# Designing a minibinder for Immediate-early protein 2

The target is Immediate-early protein 2 from Streptomyces, or possibly one domain of it.

Target sequence: MCAGRLPRRGARPAGAASRAGGVPYDREVATFSIERTAPLPPAEAWRRLTTWQRHGHVVPLTRVTVLTPPPTGVGTRFVARTGLGPLAFDDPMEVTVWEPPGEDGAPGRCRLEKRGRLVRGWAEIEVCPGPGGRARVRWREELTVRPLPSALGGPLERSGRYVFGRAVNQLLRRP

Starting binder: MSEELREFIEELRRVAEVIRDSEEAQRAFEEFIREIERGRVSAEMVAAGTYVLVKIYAQSRDKERLRRAVEALLEEIRRR

This is the structural model for those sequences.
Amino acid sequence: MCAGRLPRRGARPAGAASRAGGVPYDREVATFSIERTAPLPPAEAWRRLTTWQRHGHVVPLTRVTVLTPPPTGVGTRFVARTGLGPLAFDDPMEVTVWEPPGEDGAPGRCRLEKRGRLVRGWAEIEVCPGPGGRARVRWREELTVRPLPSALGGPLERSGRYVFGRAVNQLLRRP
Amino acid sequence: MSEELREFIEELRRVAEVIRDSEEAQRAFEEFIREIERGRVSAEMVAAGTYVLVKIYAQSRDKERLRRAVEALLEEIRRR
């Protein structure tokens, strides 16, 4: 977790919606957070995490296509296609915040908005300096989906955390 | 079998409950679970499979599409 004044995890999310009386309510939300310390300078950790094509090599069943020319910045768009043969789904994303880590120790921040028709949400990547020239990395993700049976929210969050946690490890280990 | 893998199997069984009124879908899920129990599926692939299956159902609310996704997952596992 980055050094700073960011809110601490552990508080219950506000605004949980429920069905009551037949009134429409907000879409179900699934969230997960991944935190790592990497033996890399912040700029290098940032580069490894934000070279979007590399995600397709570390997230199972997934290919990534970048739709906009380099370099990455606000307005960059890419699509993660995850699937099982003809039953794939697209997760199109747009970069809406792009603040690379600064030489003065300023944290790197990147926000992705999910632009899919049925699955919305966001992802945030933060990279901060840590002790000994290491990088502290935080990957947070929130998915807003149509209401799911309540039994499926947990599996979605746990499987997502496992898959993306391993993917973050692999991105940070490989040049 | 690892504790992580047992947890994912339990989560897969909860996903299967969503489609329990489809005998064809239940057969596909049971076959997938059998492949895991036979040691033919890594925990990473189980987690990735679960993630994909839940997202496919979330997007379509279509039990037949979920069944076909389980069958496609089985084919992908068997290719490896």
């Amino acid at each position: 977790m980055c050094a700073g004044r960011l809110p601490r995890r552990g508080a219950r999310p506000a605004g949980a919606a429920s069905r009551a009386g037949g009134v429409p309510y907000d879409r179900e939300v699934a969230t997960f957070s991944i935190e790592r310390t990497a033996p890399l300078p912040p700029a290098e950790a940032w580069r490894r995490l934000t070279t979007w094509q590399r995600h397709g090599h570390v997230v199972p069943l997934t290919r990534v296509t970048v739709l906009t020319p380099p370099p990455t910045g606000v307005g960059t768009r890419f699509v993660a296609r995850t699937g099982l043969g003809p039953l794939a789904f697209d997760d199109p994303m747009e970069v809406t915040v792009w603040e690379p880590p600064g030489e003065d120790g300023a944290p790197g921040r990147c926000r992705l908005e999910k632009r899919g028709r049925l699955v919305r949400g966001w992802a945030e990547i933060e990279v901060c300096p840590g002790p000994g020239g290491r990088a502290r990395v935080r990957w947070r993700e929130e998915l807003t989906v149509r209401p799911l049976p309540s039994a499926l929210g947990g599996p979605l969050e746990r499987s997502g955390r496992y898959v993306f946690g391993r993917a973050v490890n692999q991105l940070l280990r490989r040049p | 079998m690892s504790e992580e893998l047992r947890e994912f199997i339990e989560e897969l069984r909860r996903v299967a409950e969503v489609i329990r009124d489809s005998e064809e879908a239940q057969r596909a899920f049971e076959e997938f679970i059998r492949e895991i129990e036979r040691g033919r599926v890594s925990a990473e692939m189980v987690a990735a499979g679960t993630y994909v299956l839940v997202k496919i159902y979330a997007q379509s609310r279509d039990k037949e599409r979920l069944r076909r996704a389980v069958e496609a997952l089985l084919e992908e596992i068997r290719r490896r």

All structures and outcomes here come from computation, and none has been measured in an experiment.

1. What does V to N at position 18 do to the binder? V18, in its first helix, rests against target L152. The variant is predicted to bind far worse than the parent, meaning the best design so far, and is dropped. It cannot be placed reliably on the target, but a likely problem is that a polar amide makes a poor partner for leucine.

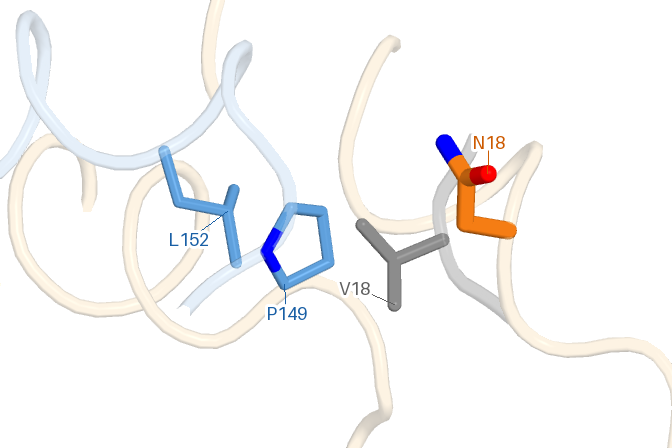
V to N at position 18, overlaid on the parent's pose, with the old side chain gray, the new one orange, and target P149 and L152 blue. In every panel, a dashed line is a polar contact in that particular model; a bond that most other predictions lack is treated as absent in the text.

2. How does I to L at position 56 fare? Binder I56, in the third helix, touches target F89. Computed binding goes down, so isoleucine stays. Leucine still meets F89, and the contacts do not explain the loss, though its different branching may fit less comfortably.

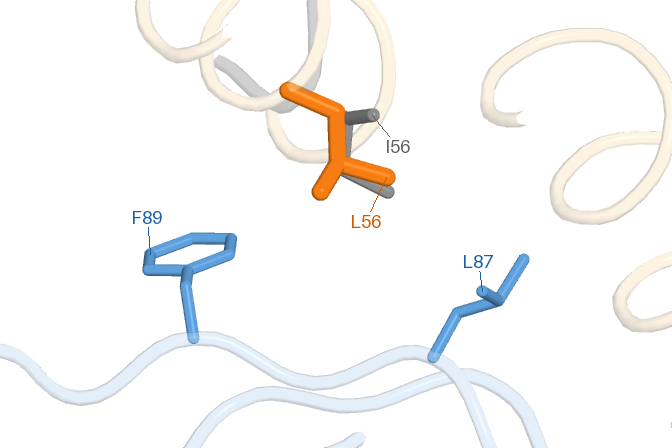
I to L at position 56, beside target L87 and F89.

3. What happens with E to G at position 44? In the binder's third helix, E44 lies against target P60 and forms a salt bridge with target R166. The variant ranks far worse and is discarded. No dependable model of the complex emerges. Glycine has no side chain to pack and tends to destabilize helices, and either could be responsible.

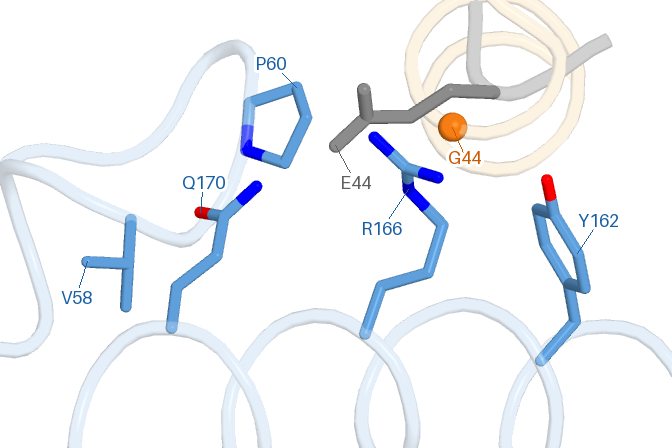
E to G at position 44, with target P60, Y162 and R166.

4. Does V to Y at position 52 make a difference? Binder V52, midway along the third helix, contacts target T82 and L84. Predicted binding is greatly improved, and this becomes the parent. Tyrosine reaches target G83, L87 and F89 and makes a hydrogen bond to the backbone of L87. A longer side chain probably covers a largely nonpolar patch that valine is too short to fill.

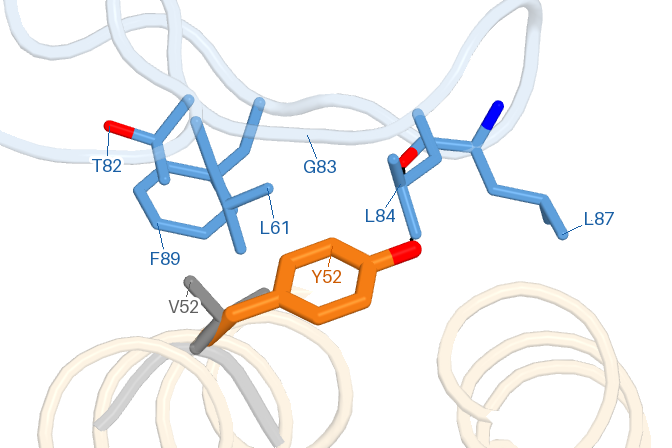
V to Y at position 52, among target T82, G83, L84, L87 and F89.

5. What about K to H at position 55, a helical turn away? Binder K55 touches target F89, V119 and L156 and forms a salt bridge with D91. Computed binding goes up, and the change is carried forward. Histidine gives up the salt bridge and sits against target F89 and V145, while binder Y51 gains contact with target F89 and L143. A compact, mostly neutral ring may suit these hydrophobic surroundings better than a charged lysine.

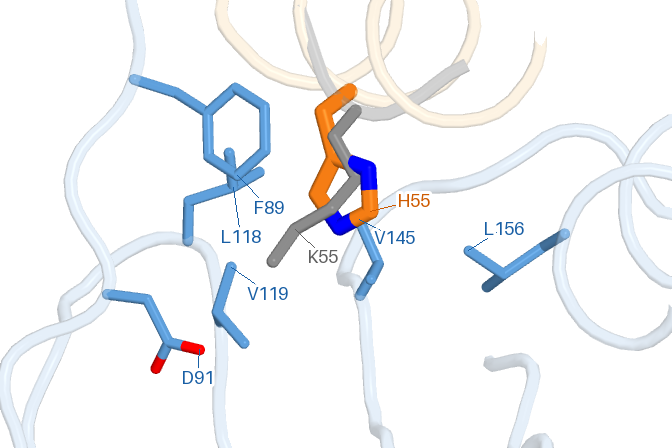
K to H at position 55, with target F89, D91, V119, V145 and L156.

6. How do F to L at position 8 and E to L at position 44 work together? Binder F8, in the first helix, meets target S159 and Y162, while E44 touches target P60 and pairs with R166. The variant is predicted to bind better, so both changes join the parent. L8 keeps Y162, and L44 trades the salt bridge for packing across target P60, Y162, V163 and R166. That broader nonpolar contact is a plausible reason, but neither change is tested alone.

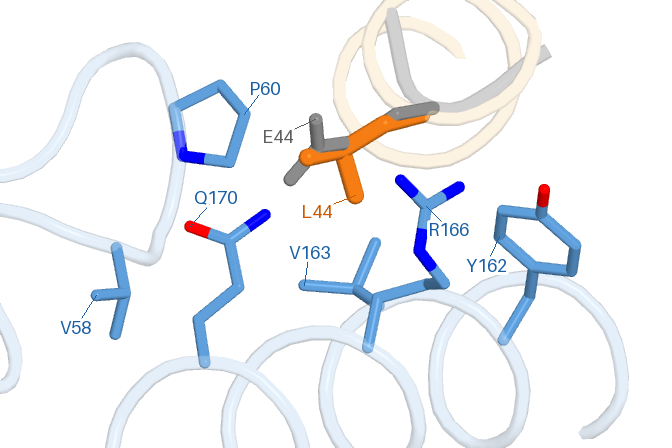
E to L at position 44, with target P60, Y162, V163 and R166.

7. Does E to V at position 76 matter? E76, in the binder's fourth helix, lies against target L84. Predicted binding is essentially unchanged, and the parent stays. Valine touches the same leucine, which suggests that a more hydrophobic partner adds little at this spot.

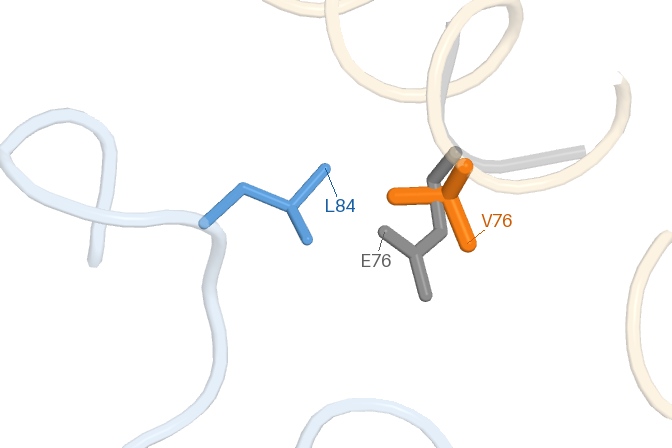
E to V at position 76, next to target L84.

8. What comes of E to A at position 4 with R to G at position 65? Binder E4, in the first helix, makes a hydrogen bond to target Y162, and R65, in the fourth, grazes target P86, L87 and A88. The pair ranks about level with the parent and is not kept. A4 only brushes Y162, and G65 has no lasting contact with the target. Neither original side chain appears essential.

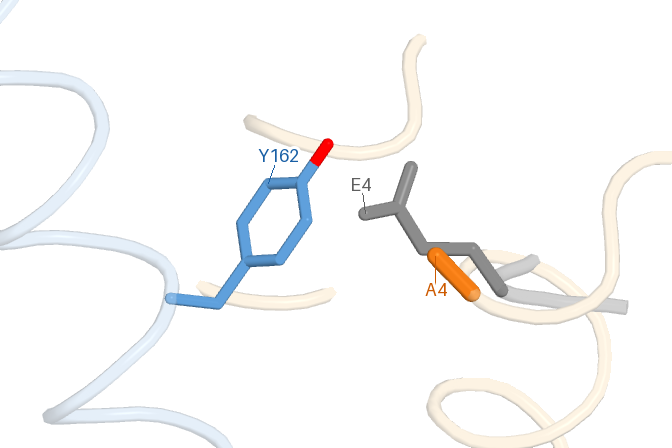
E to A at position 4, beside target Y162.

9. What is the effect of E to D at position 11 plus A to L at position 72? Binder E11, in the first helix, touches target P155 and forms a salt bridge with R158, while A72, in the fourth, meets target L84. Computed binding holds roughly steady, so neither is adopted. The shorter D11 preserves the salt bridge, and L72 extends to target L87. Binder V15 and Y57 lose their contacts with target P155 and L152, respectively, so gains and losses may cancel.

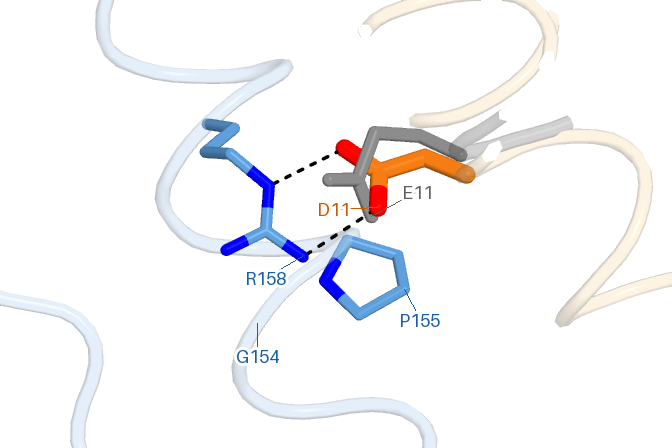
E to D at position 11, with target G154, P155 and R158.

10. How does the binder respond to Y to M at position 51 and Y to L at position 52? In the third helix, Y51 contacts target F89, L156, S159, G160 and F164. Y52 now spans target L61, T82, G83, L84, L87 and F89, with its hydrogen bond to the L87 backbone. The variant is predicted to bind about as well as the parent, which is retained. M51 keeps L156, S159 and G160, and L52 keeps G83 and F89. Fairly large nonpolar side chains can apparently stand in for both rings.

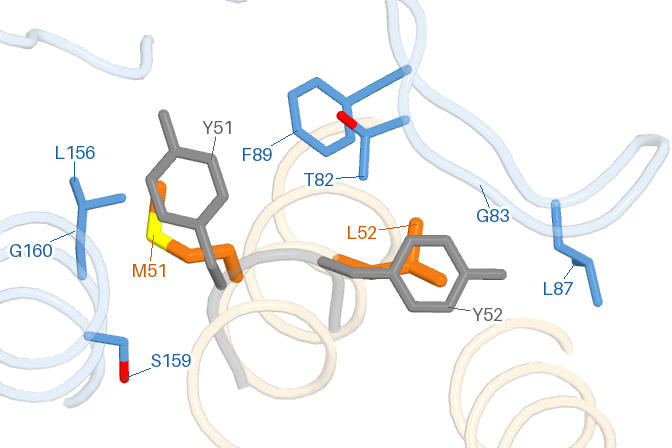
Y to M at position 51 and Y to L at position 52, with target G83, F89, L156, S159 and G160.

11. What does R to L at position 65 bring? Binder R65 makes only glancing contact with target P86, L87 and A88. The ranking hardly moves, and arginine remains. Leucine just skims L87, so this position probably lies too far out for a hydrophobic side chain to bury much surface.

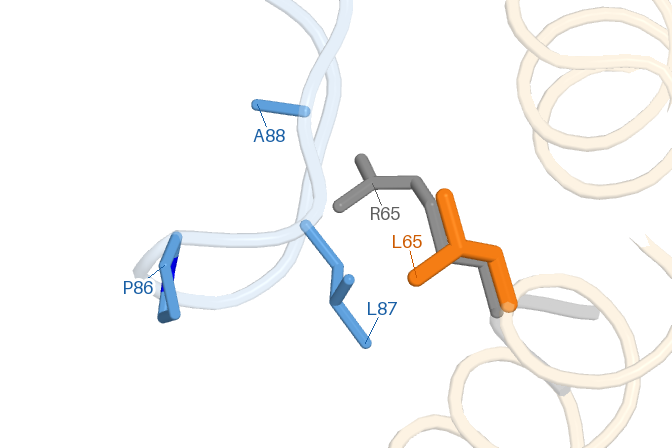
R to L at position 65, near target P86, L87 and A88.

12. What if Y to L at position 52 comes with Q to V at position 59? Binder Y52 covers the target patch around G83 and F89 and bonds to the L87 backbone. Q59, late in the third helix, touches target L118 and makes a hydrogen bond to the backbone of target A88. Predicted binding is about the same, and the parent stands. Both bonds disappear, but L52 contacts T82, G83 and F89, and V59 keeps L118. Packing may matter more than these bonds, although a new one from binder R65 to the target P86 backbone could compensate.

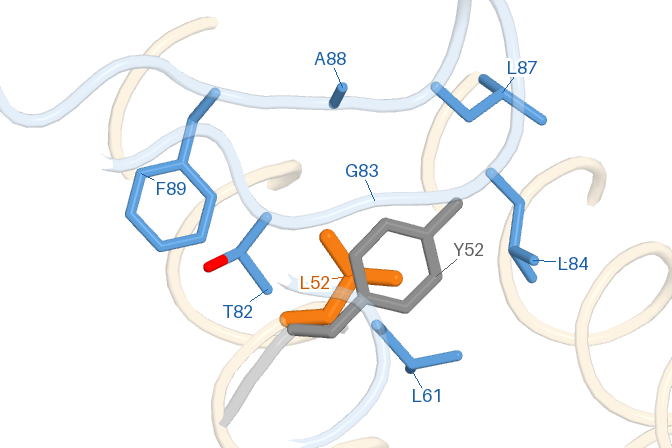
Y to L at position 52, with target T82, G83, L87, A88 and F89.

13. Where does E to N at position 76 land? Binder E76 rests on target L84. The variant ranks alongside the parent and is set aside. Asparagine keeps the contact, as valine does. With acidic, nonpolar and neutral polar residues all faring alike, this position seems to care little about chemistry.

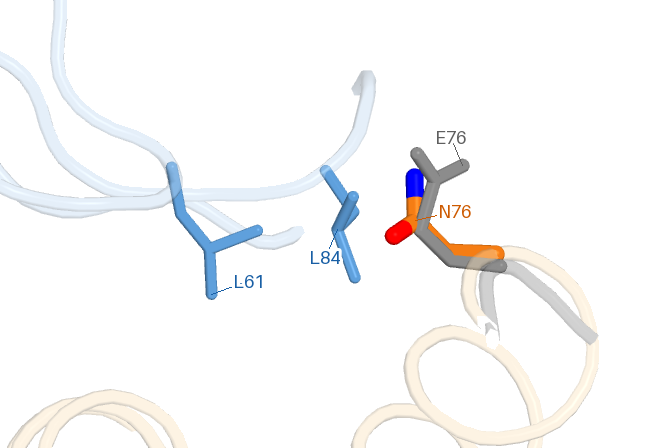
E to N at position 76, with target L61 and L84.

14. Does Y to F at position 57 shift the prediction? Binder Y57, in the third helix, lies against target P149 and L152. Computed binding stays about where it is, and tyrosine is retained. Phenylalanine contacts both residues, suggesting that the ring does the packing and the hydroxyl contributes little.

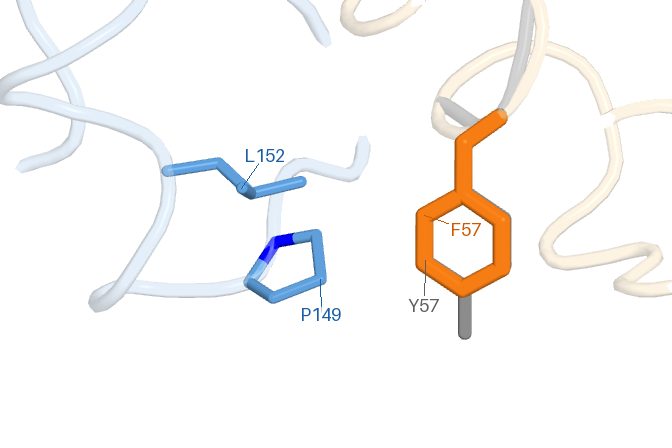
Y to F at position 57, beside target P149 and L152.

15. How does V to I at position 18 compare with the parent? Binder V18 touches target L152. There is no appreciable change in predicted binding, so valine stays. Isoleucine meets the same leucine. Set against the large drop with asparagine, this suggests that nonpolar character matters here, while an extra carbon makes little difference.

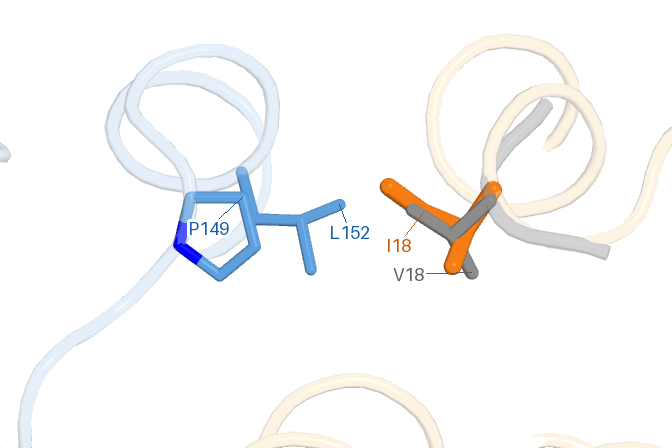
V to I at position 18, beside target P149 and L152.

16. What follows from L to F at position 44? Binder L44 sits against target P60, Y162, V163 and R166. The two designs rank about equally, and leucine is kept. The ring loses Y162, holds the others and adds target V58, A167 and Q170. Leucine may already supply most of the useful packing, leaving little to gain from a wider reach.

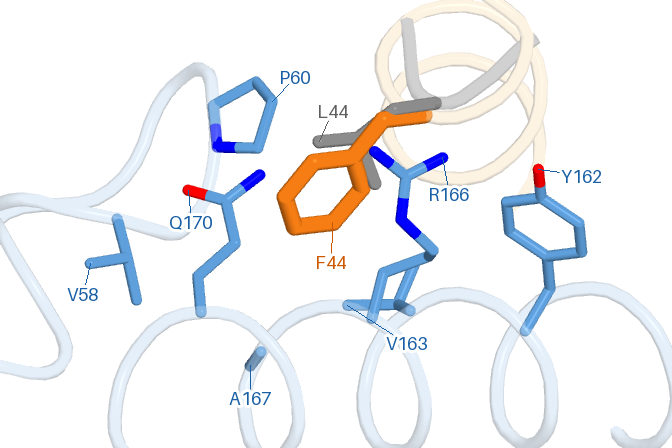
L to F at position 44, among target V58, P60, Y162, V163, R166, A167 and Q170.

17. What do E to Y at position 11 and R to K at position 65 do together? Binder E11 touches target P155 and pairs with R158, while R65 skims target P86, L87 and A88. Predicted binding is much the same, and neither change is taken up. Y11 lies along target G154, P155 and R158, and K65 brushes L87. Binder E4 loses its hydrogen bond to target Y162 and takes over the salt bridge with R158, which may offset the loss of E11.

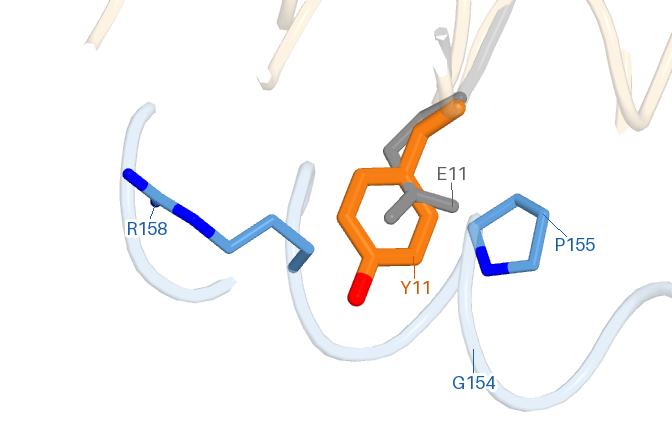
E to Y at position 11, with target G154, P155 and R158.

The best design overall comes from trial 6 and is predicted to bind far better than the starting binder, with a confidently modelled interface. It carries F to L at position 8, E to L at position 44, V to Y at position 52 and K to H at position 55.

Final binder: MSEELRELIEELRRVAEVIRDSEEAQRAFEEFIREIERGRVSALMVAAGTYYLVHIYAQSRDKERLRRAVEALLEEIRRR

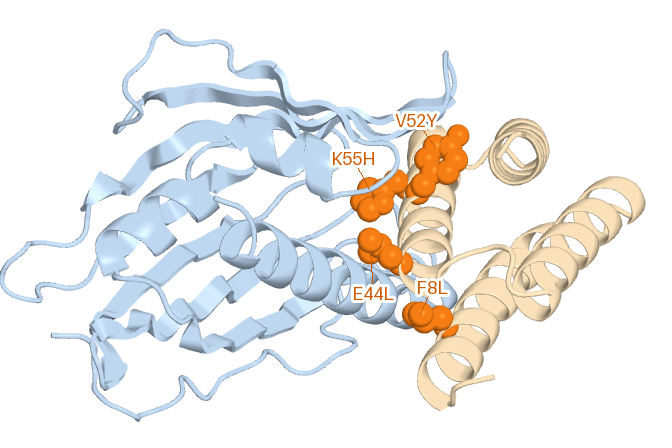
The whole final complex, with the target pale blue, the binder pale orange and the side chains that differ from the start as orange spheres.

For this target, the predictions favor a binder whose third helix presents a broad, mostly nonpolar face. Position 52 gives the largest gain and seems to need a side chain long enough to reach target G83 and F89: tyrosine does so, as does leucine in the paired changes tried. At position 55, histidine against target F89 and V145 is preferred to lysine, despite the lost salt bridge. Position 44 takes leucine or phenylalanine against target P60, V163 and R166.

Around these, the favored designs keep a large hydrophobic residue at position 51 beside target L156, an aromatic ring at 57 beside target P149, and valine or isoleucine at 18 against target L152. Binder positions 4, 11, 59, 65, 72 and 76 tolerate the changes tried, many of them in pairs, without a computed gain.

The predictions argue against polar asparagine at position 18, glycine at 44 and, at least in the starting design, leucine in place of isoleucine at 56. Overall, they appear to favor well-fitted nonpolar packing over any single salt bridge or hydrogen bond.